Substitutions in a minibinder against a zinc/iron-chelating domain-containing protein

The target was a zinc/iron-chelating domain-containing protein from the PVC group.

Target sequence: MLKTDNKWYREGLHFECTGCGDCCAGPEEGYIWITKKEIEFLAKHLGLSVEEVKKKHLNRIGRKYSIKEDKKTKDCIFLTRKKDGCRGCAVYPVRPNQCRTWPFWSFNLHTPDQWNMAAARCPGINRGKFYSFEEIEQIKNQKQWWDDN

Starting minibinder sequence: QTREQYREVQDELVVRGVPRNPEELRRMARRALRRAGLSAAEAEAIVRRLRGSRTAADLFFELMDLLSQ

Here is the predicted structure of the unmutated complex.
């Protein structure tokens, strides 16, 4: 049973992914870390071997991989424009845990001010589906982006 | 509590990325640990364990692994 007595978000929060693409876009350089298992999921989704995915879509940084960015825009290479003019992730069903757990990261949840900073970039924050404290804690406590399995 | 503090640091490091040089990584780590609520002594003890690495990326990996214990 989760403790609720010391968290500013104990009453829950609202979030919906609007498919806006802002979390995938530049102009700042970023790292989207992807685990060995997540590379396998991505490869299956794209119909490629793991080695093809590593070569075409990933940068190796030490012992880990990050998804490549467009050199000019610093957008994630999977950021795409849809027919209706919206942007989105071309590999949405197999997004790495880092992207899948957004915005419910410990850093964003640490204070109301940090949550509001995340909201300034992500229009889906404070909108849509209600997430209870328990749901938020479950998402926050996932550790998949450093899992080598 | 300590585990939650380490998670906050890991998230902050992911948001900020890997800086260009090892000394910037150490400074960033120290600040993130203090921001998450660790004492100056606790933060410095962790940062001291990041010695001997050749690149900021190596230190980043060491720190993330250390915080995952």
């Amino acid at each position: 049973m989760l403790k609720t007595d010391n968290k500013w978000y104990r009453e829950g929060l609202h979030f919906e992914c609007t498919g806006c693409g802002d979390c995938c876009a530049g102009p700042e350089e970023g790292y989207i870390w992807i685990t060995k298992k997540e590379i396998e999921f991505l490869a299956k989704h794209l119909g490629l071997s793991v080695e093809e995915v590593k070569k075409k879509h990933l940068n190796r940084i030490g012992r880990k991989y990050s998804i490549k960015e467009d050199k000019k825009t610093k957008d994630c290479i999977f950021l795409t424009r849809k027919k209706d003019g919206c942007r989105g992730c071309a590999v949405y069903p197999v997004r790495p845990n880092q992207c899948r757990t957004w915005p419910f990261w410990s850093f964003n949840l640490h204070t109301p001010d940090q949550w509001n900073m995340a909201a300034a970039r992500c229009p889906g924050i404070n909108r849509g589906k209600f997430y209870s404290f328990e749901e938020i804690e479950q998402i926050k406590n996932q550790k998949q982006w450093w899992d080598d399995n | 509590q300590t585990r939650e503090q380490y998670r906050e640091v890991q998230d902050e490091l992911v948001v900020r990325g890997v800086p260009r040089n090892p000394e910037e990584l150490r400074r960033m780590a120290r600040r993130a640990l203090r921001r998450a609520g660790l004492s100056a002594a606790e933060a410095e003890a962790i940062v001291r364990r990041l010695r001997g690495s050749r690149t900021a990326a190596d230190l980043f990996f060491e720190l993330m692994d250390l915080l995952s214990q």

Every structure and every effect on binding described here was predicted by computation rather than measured.

In round 1, the V14F variant was predicted to bind about as strongly as the starting design. Val14, in the binder's first helix, had rested against the target's Gln98, Trp105 and Trp145. The larger phenylalanine kept Trp145 but exchanged the others for Trp33 and Trp146. That looked like an even trade of packing partners, and the starting design remained the incumbent.

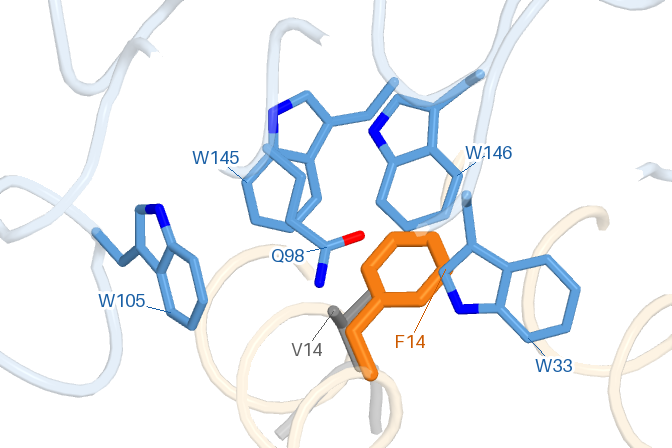
V14F beside target Trp33, Gln98, Trp105, Trp145 and Trp146, with the old side chain in gray, the new one in orange and the target's residues in blue. In every panel, a dashed line is a polar contact in that particular model; the text follows the consensus of the predictions, so the two can differ.

According to the prediction, R35K in round 2 made the binder no better or worse at holding the target. Arginine and lysine are both positive, and at this second-helix position each only grazed target His110. Binder Val14 lost its contact with target Trp105, at no evident cost. Arg35 stayed.

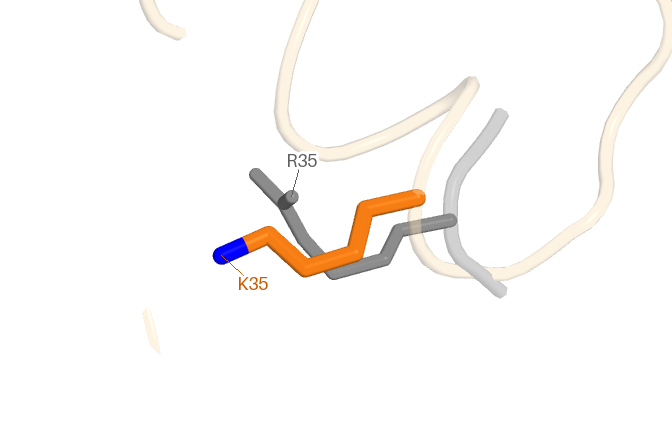
R35K, with no target residue near enough to be drawn.

Round 3 brought E12D, predicted to be a neutral change. Binder Glu12, in the first helix, lay against target Phe107, and so did the aspartate. Shortening the side chain by a carbon while keeping its charge seemed to matter little, and the incumbent stood.

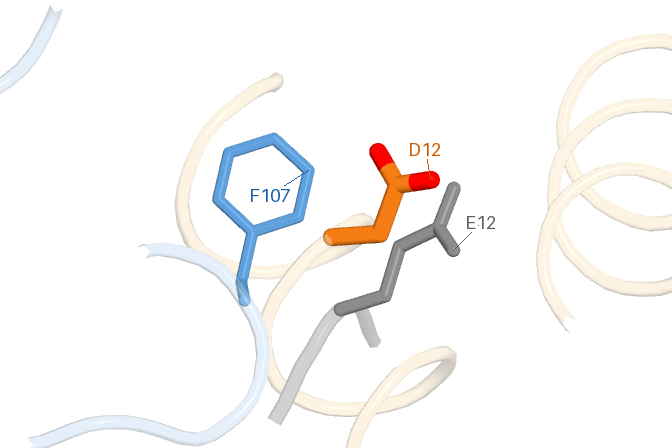
E12D next to target Phe107.

With V14Y, V18W, R35Q and S68E in round 4, predicted binding suffered. The variant could not be placed reliably on the target, so it had no new contacts to compare. In the incumbent, binder Val14 sat by target Gln98, Trp105 and Trp145, and the binder's loop residue Val18 by target Tyr31, while its Arg35 and Ser68 made little or no contact. Replacing both valines with large aromatics may have crowded the interface, but no single substitution could be blamed. None was kept.

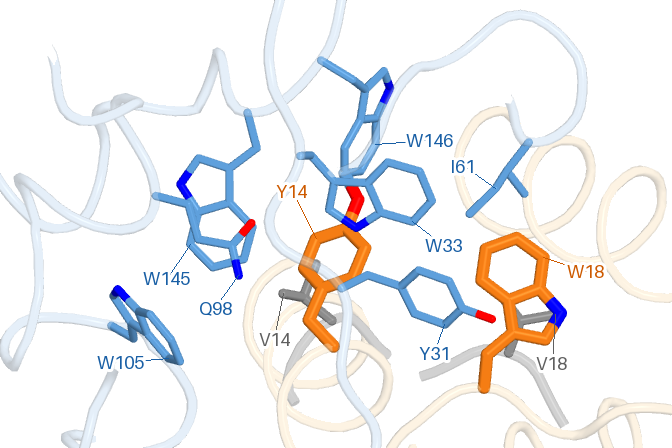
V14Y and V18W with target Tyr31, Trp33, Ile61, Gln98, Trp105, Trp145 and Trp146.

Given D11R and V18Q in round 5, the binder was expected to bind the target worse. No dependable bound arrangement emerged. Binder Asp11, in the first helix, had nestled among target Trp105, Phe107 and Trp145 and hydrogen-bonded to the backbone of Ser106 and Phe107. A short carboxylate is well suited to accepting bonds from backbone amides, a job that long, positive arginine cannot do. That was a plausible cause, though putting polar glutamine beside target Tyr31 could also have hurt. Both substitutions were dropped.

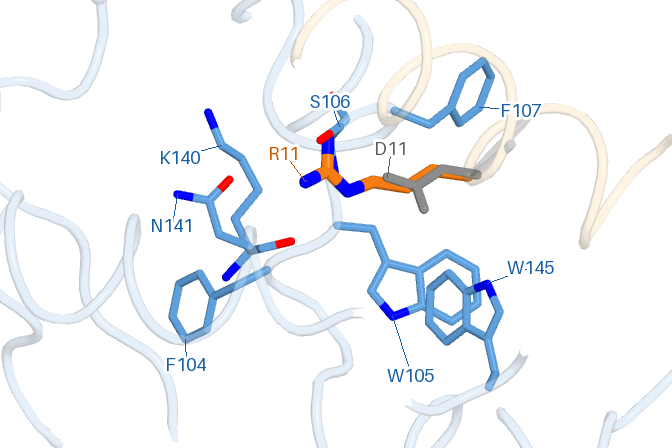
D11R laid onto the earlier design's pose, near target residues including Trp105, Ser106, Phe107 and Trp145.

The round 6 variant, carrying E4Y and S68E, was predicted to bind less strongly, and its position on the target was uncertain. Binder Glu4, early in the first helix, had formed salt bridges with target Lys7 and Lys140, which uncharged tyrosine cannot reproduce. Binder Ser68 had no steady partner to lose, but a new negative charge there may have carried its own cost. The incumbent was unchanged.

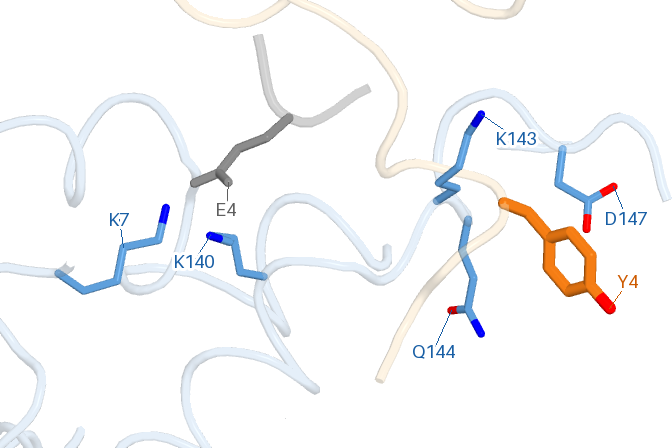
E4Y laid onto the earlier design's pose, with target Lys7, Lys140, Lys143, Gln144 and Asp147.

In round 7, E4K, R7M, F60I and F61H were predicted to make the binder worse at holding the target. With no trustworthy pose, only the old contacts offered clues. E4K reversed the charge facing the target's lysines, and R7M removed a side chain that had hydrogen-bonded to the backbone of target Gln142. In the binder's fourth helix, Phe60 and Phe61 had both leaned on target Trp33, and their replacements were smaller or more polar. Any of these losses could have mattered, and the set was discarded.

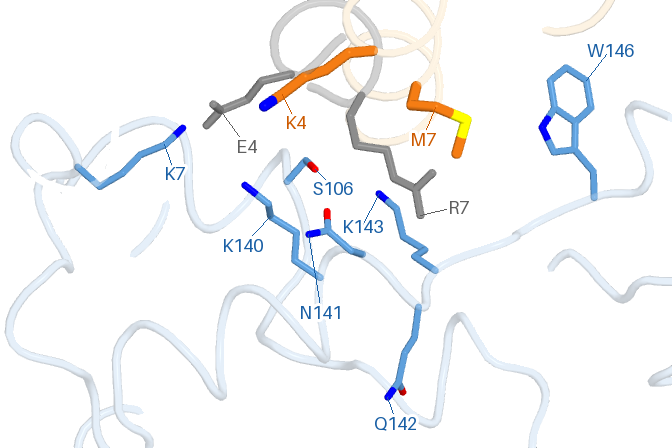
R7M and E4K among target residues including Lys7, Ser106, Lys140, Gln142 and Lys143.

Round 8 paired V15F with F61L, giving what was predicted to be a better binder. In the first helix, binder Val15 had touched target Trp105 and Phe107, whereas phenylalanine touched Trp102 and Phe107. Binder Leu61 kept the old ring's contacts with target Trp33, Ile61 and Trp146 but gave up Arg63 and Lys64. Longer reach at position 15 or a neater hydrophobic fit at 61 could have explained the gain, and this round did not separate them. The variant became the incumbent.

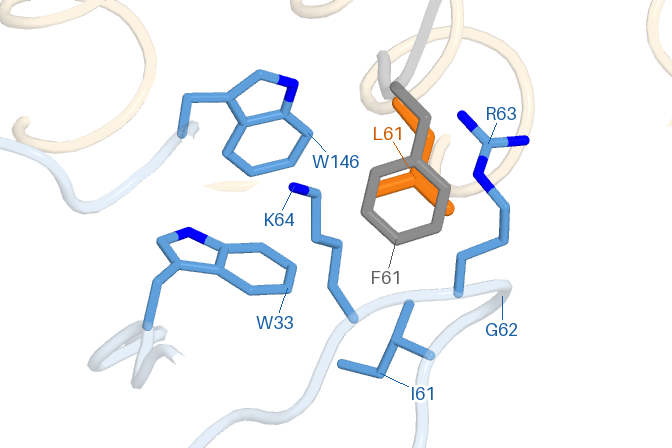
F61L with target Trp33, Ile61, Gly62, Arg63, Lys64 and Trp146.

As for F15L in round 9, modelled binding improved. Binder Leu15 held on to target Trp102 and Phe107 and recovered Trp105, combining the partners that valine and phenylalanine had reached. Binder Met64 also gained a contact with target Trp145. Longer than valine and more pliable than a flat ring, leucine apparently suited the aromatic cluster in this setting. It was carried forward.

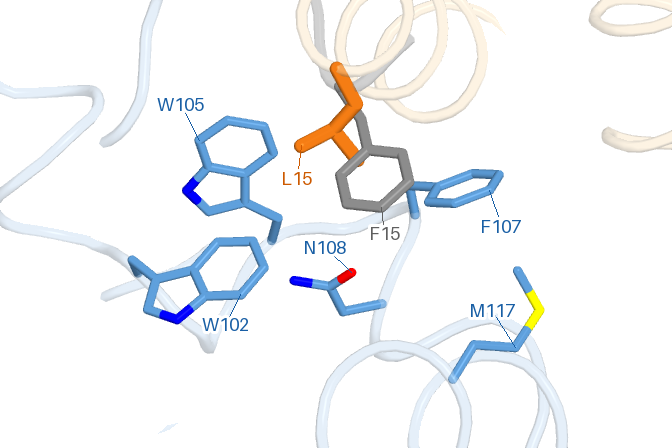
F15L with target Trp102, Trp105, Phe107, Asn108 and Met117.

Once given V18I in round 10, the binder was expected to bind the target better. Its loop valine had reached only target Tyr31, while isoleucine also reached Trp33, and binder Glu8 picked up a contact with target Phe107. The extra carbon presumably covered more aromatic surface while preserving valine's branched shape. Ile18 joined the incumbent.

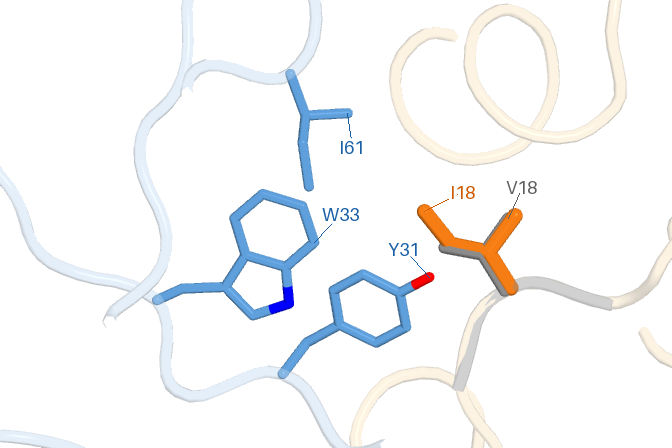
V18I beside target Tyr31, Trp33 and Ile61.

The R7N variant in round 11 was predicted to bind about as strongly as the incumbent. By this stage binder Arg7 was hydrogen-bonded to the backbone of target Lys143, whereas the shorter asparagine merely brushed target Ser106. The bond seemed to be worth little, as often happens when water competes for the same polar groups. Arg7 was retained.

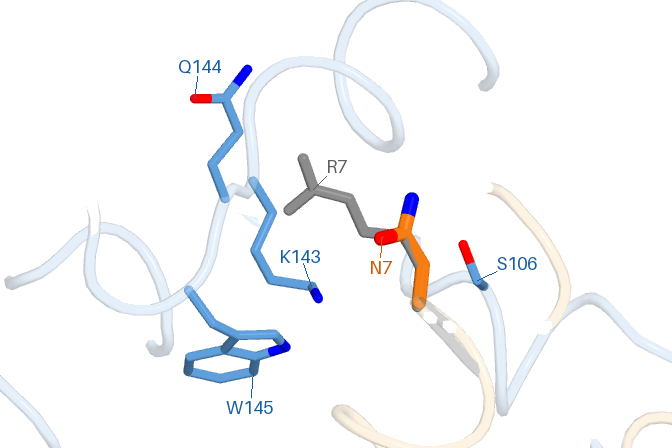
R7N with target Ser106, Lys143, Gln144 and Trp145.

According to the prediction for round 12, Q10L with L15F left the binder worse at holding the target. At binder position 10, in the first helix, leucine lay against target Trp145 just as glutamine had. Binder Leu15 had been touching target Trp105 and Phe107, but phenylalanine managed only Phe107, and binder Glu8 lost its contact with that ring. Thinner packing around position 15 was the likelier cause, in line with round 9, although Q10L was not tested alone. The incumbent stood.

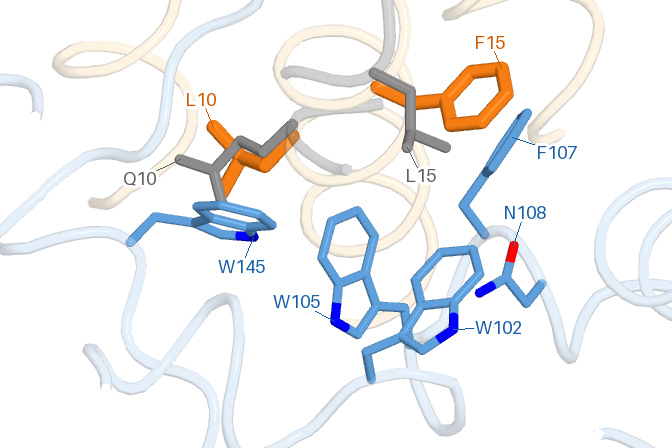
L15F and Q10L with target Trp102, Trp105, Phe107, Asn108 and Trp145.

Round 13 combined Q10L and L15F with D58E and S68W, and the result was predicted to be a better binder. In the binder's terminal loop, Ser68 had only skimmed target Trp146, but tryptophan packed against it, as did binder Arg3, Tyr6 and Leu10. Binder Phe15 now lay among target Trp102, Phe107, Met117, Ala118 and Arg121, with a backbone hydrogen bond to Arg121, and binder Arg7 bonded to target Asn141. The new Glu58, at a previously uninvolved fourth-helix position, scarcely reached target Ile61. In exchange, binder Val14 lost target Trp33 and binder Leu61 lost target Trp146.

Since this variant differed from that of round 12 only by D58E and S68W, one or both of them turned the result around. The contacts pointed toward Trp68, whose broad ring may have helped enclose target Trp146 and reseat the interface, but that remained an inference. All four substitutions entered the incumbent.

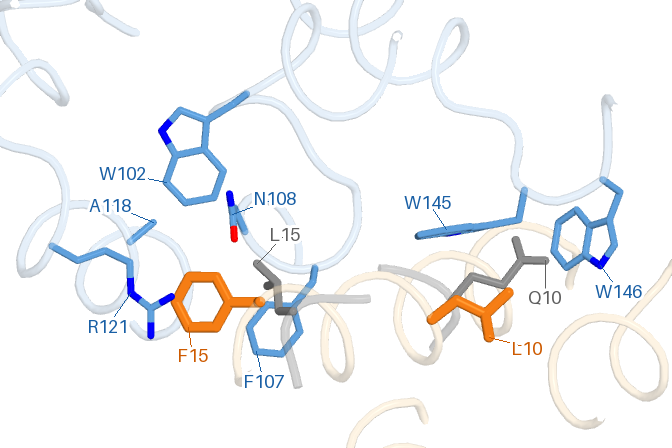
L15F and Q10L with target Trp102, Phe107, Asn108, Ala118, Arg121, Trp145 and Trp146.

When it came to E12Y in round 14, predicted binding suffered badly. Tyrosine rested on target Phe107 just as binder Glu12 had, so the contacts did not explain the drop. Because aspartate had been tolerated in the starting design, the position may have needed a negative charge or a less bulky side chain. Glu12 stayed.

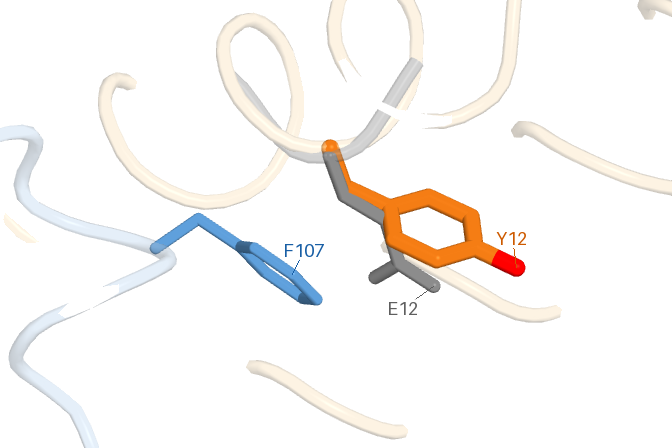
E12Y next to target Phe107.

Given D11Y, F15W, L61F and D65W in round 15, the binder was expected to bind the target far worse, and no convincing complex was found. Binder Asp11 had by now added a salt bridge to target Lys143 and a hydrogen bond to Trp145 to its backbone bonds, while binder Asp65 paired with target Arg63. The variant removed both charges and enlarged the already packed side chains at 15 and 61. Lost polar anchors and crowding were both plausible causes, and nothing was carried forward.

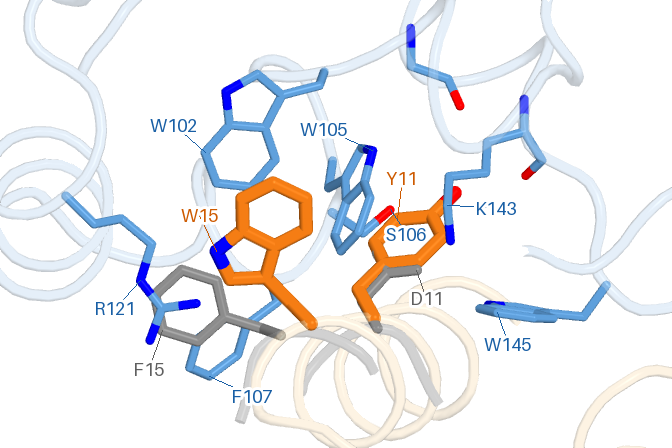
F15W and D11Y laid onto the earlier design's pose, near target residues including Trp102, Trp105, Ser106, Phe107, Arg121 and Lys143.

In round 16, the variant with L10F, F15Y, R16Y and L67F was predicted to bind far less strongly. Its placement was too uncertain to give contacts. Binder Leu10 had fitted against target Trp145 and Trp146, where a ring may have been too large, and tyrosine at 15 added a hydroxyl to a largely hydrophobic site. Binder Arg16 had only grazed target Phe107 and Met117, and binder Leu67 target Trp146, but those substitutions could not be cleared either. The incumbent was kept.

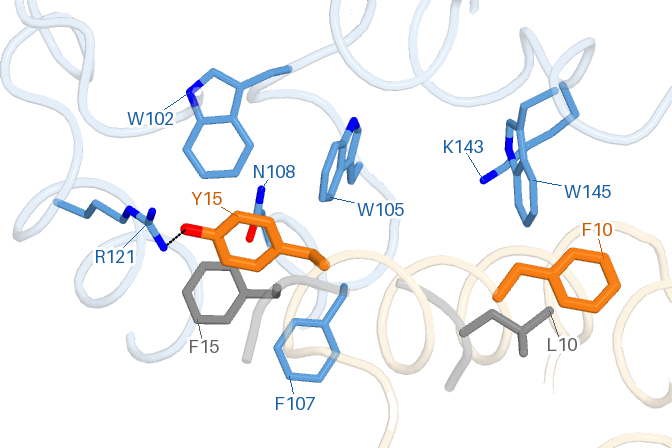
F15Y and L10F among target residues including Trp102, Trp105, Phe107, Arg121 and Trp145.

The best design overall came from round 13 and was predicted to bind far better than the start. It carried Q10L, V15F, V18I, D58E, F61L and S68W.

Final sequence: QTREQYREVLDELVFRGIPRNPEELRRMARRALRRAGLSAAEAEAIVRRLRGSRTAAELFLELMDLLWQ

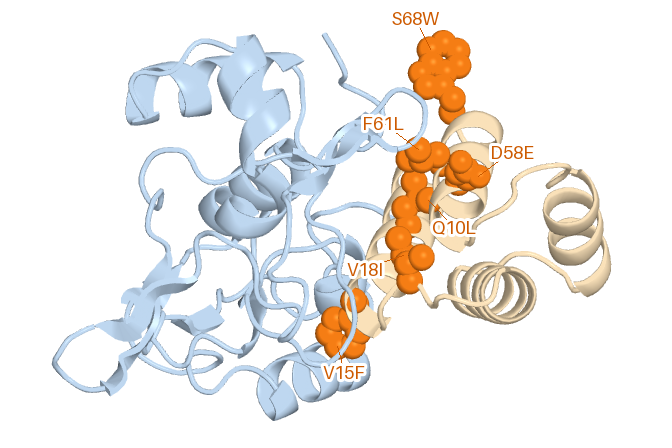
The whole final complex, with the target in pale blue, the binder in pale orange and the side chains that differ from the start as orange spheres.

The predictions favored a binder that covered this target's aromatic surface with carefully sized hydrophobic side chains. Binder Leu10, Val14 and Met64 lined the target's Trp105, Trp145 and Trp146 patch, with binder Trp68, Arg3, Tyr6 and Arg7 gathered around Trp146. Binder Ile18, Phe60 and Leu61 covered target Trp33 and its neighbors, and isoleucine was preferred to valine at 18. Position 15 called for a hydrophobic residue against target Phe107, with the choice depending on context: leucine did better in the direct comparison, while phenylalanine packed most extensively once Glu58 and Trp68 were present.

The favored designs also kept their acidic residues: binder Asp11 against the backbone of target Ser106 and Phe107, and binder Glu4, Glu8, Glu12 and Asp65 against target Lys140, His110, Phe107 and Arg63, respectively. The clearest single thing to avoid was tyrosine at binder position 12. On the weaker evidence of combined substitutions, the predictions also disfavored removing the acids at 4 and 11, or loading the interface with several larger aromatics at once.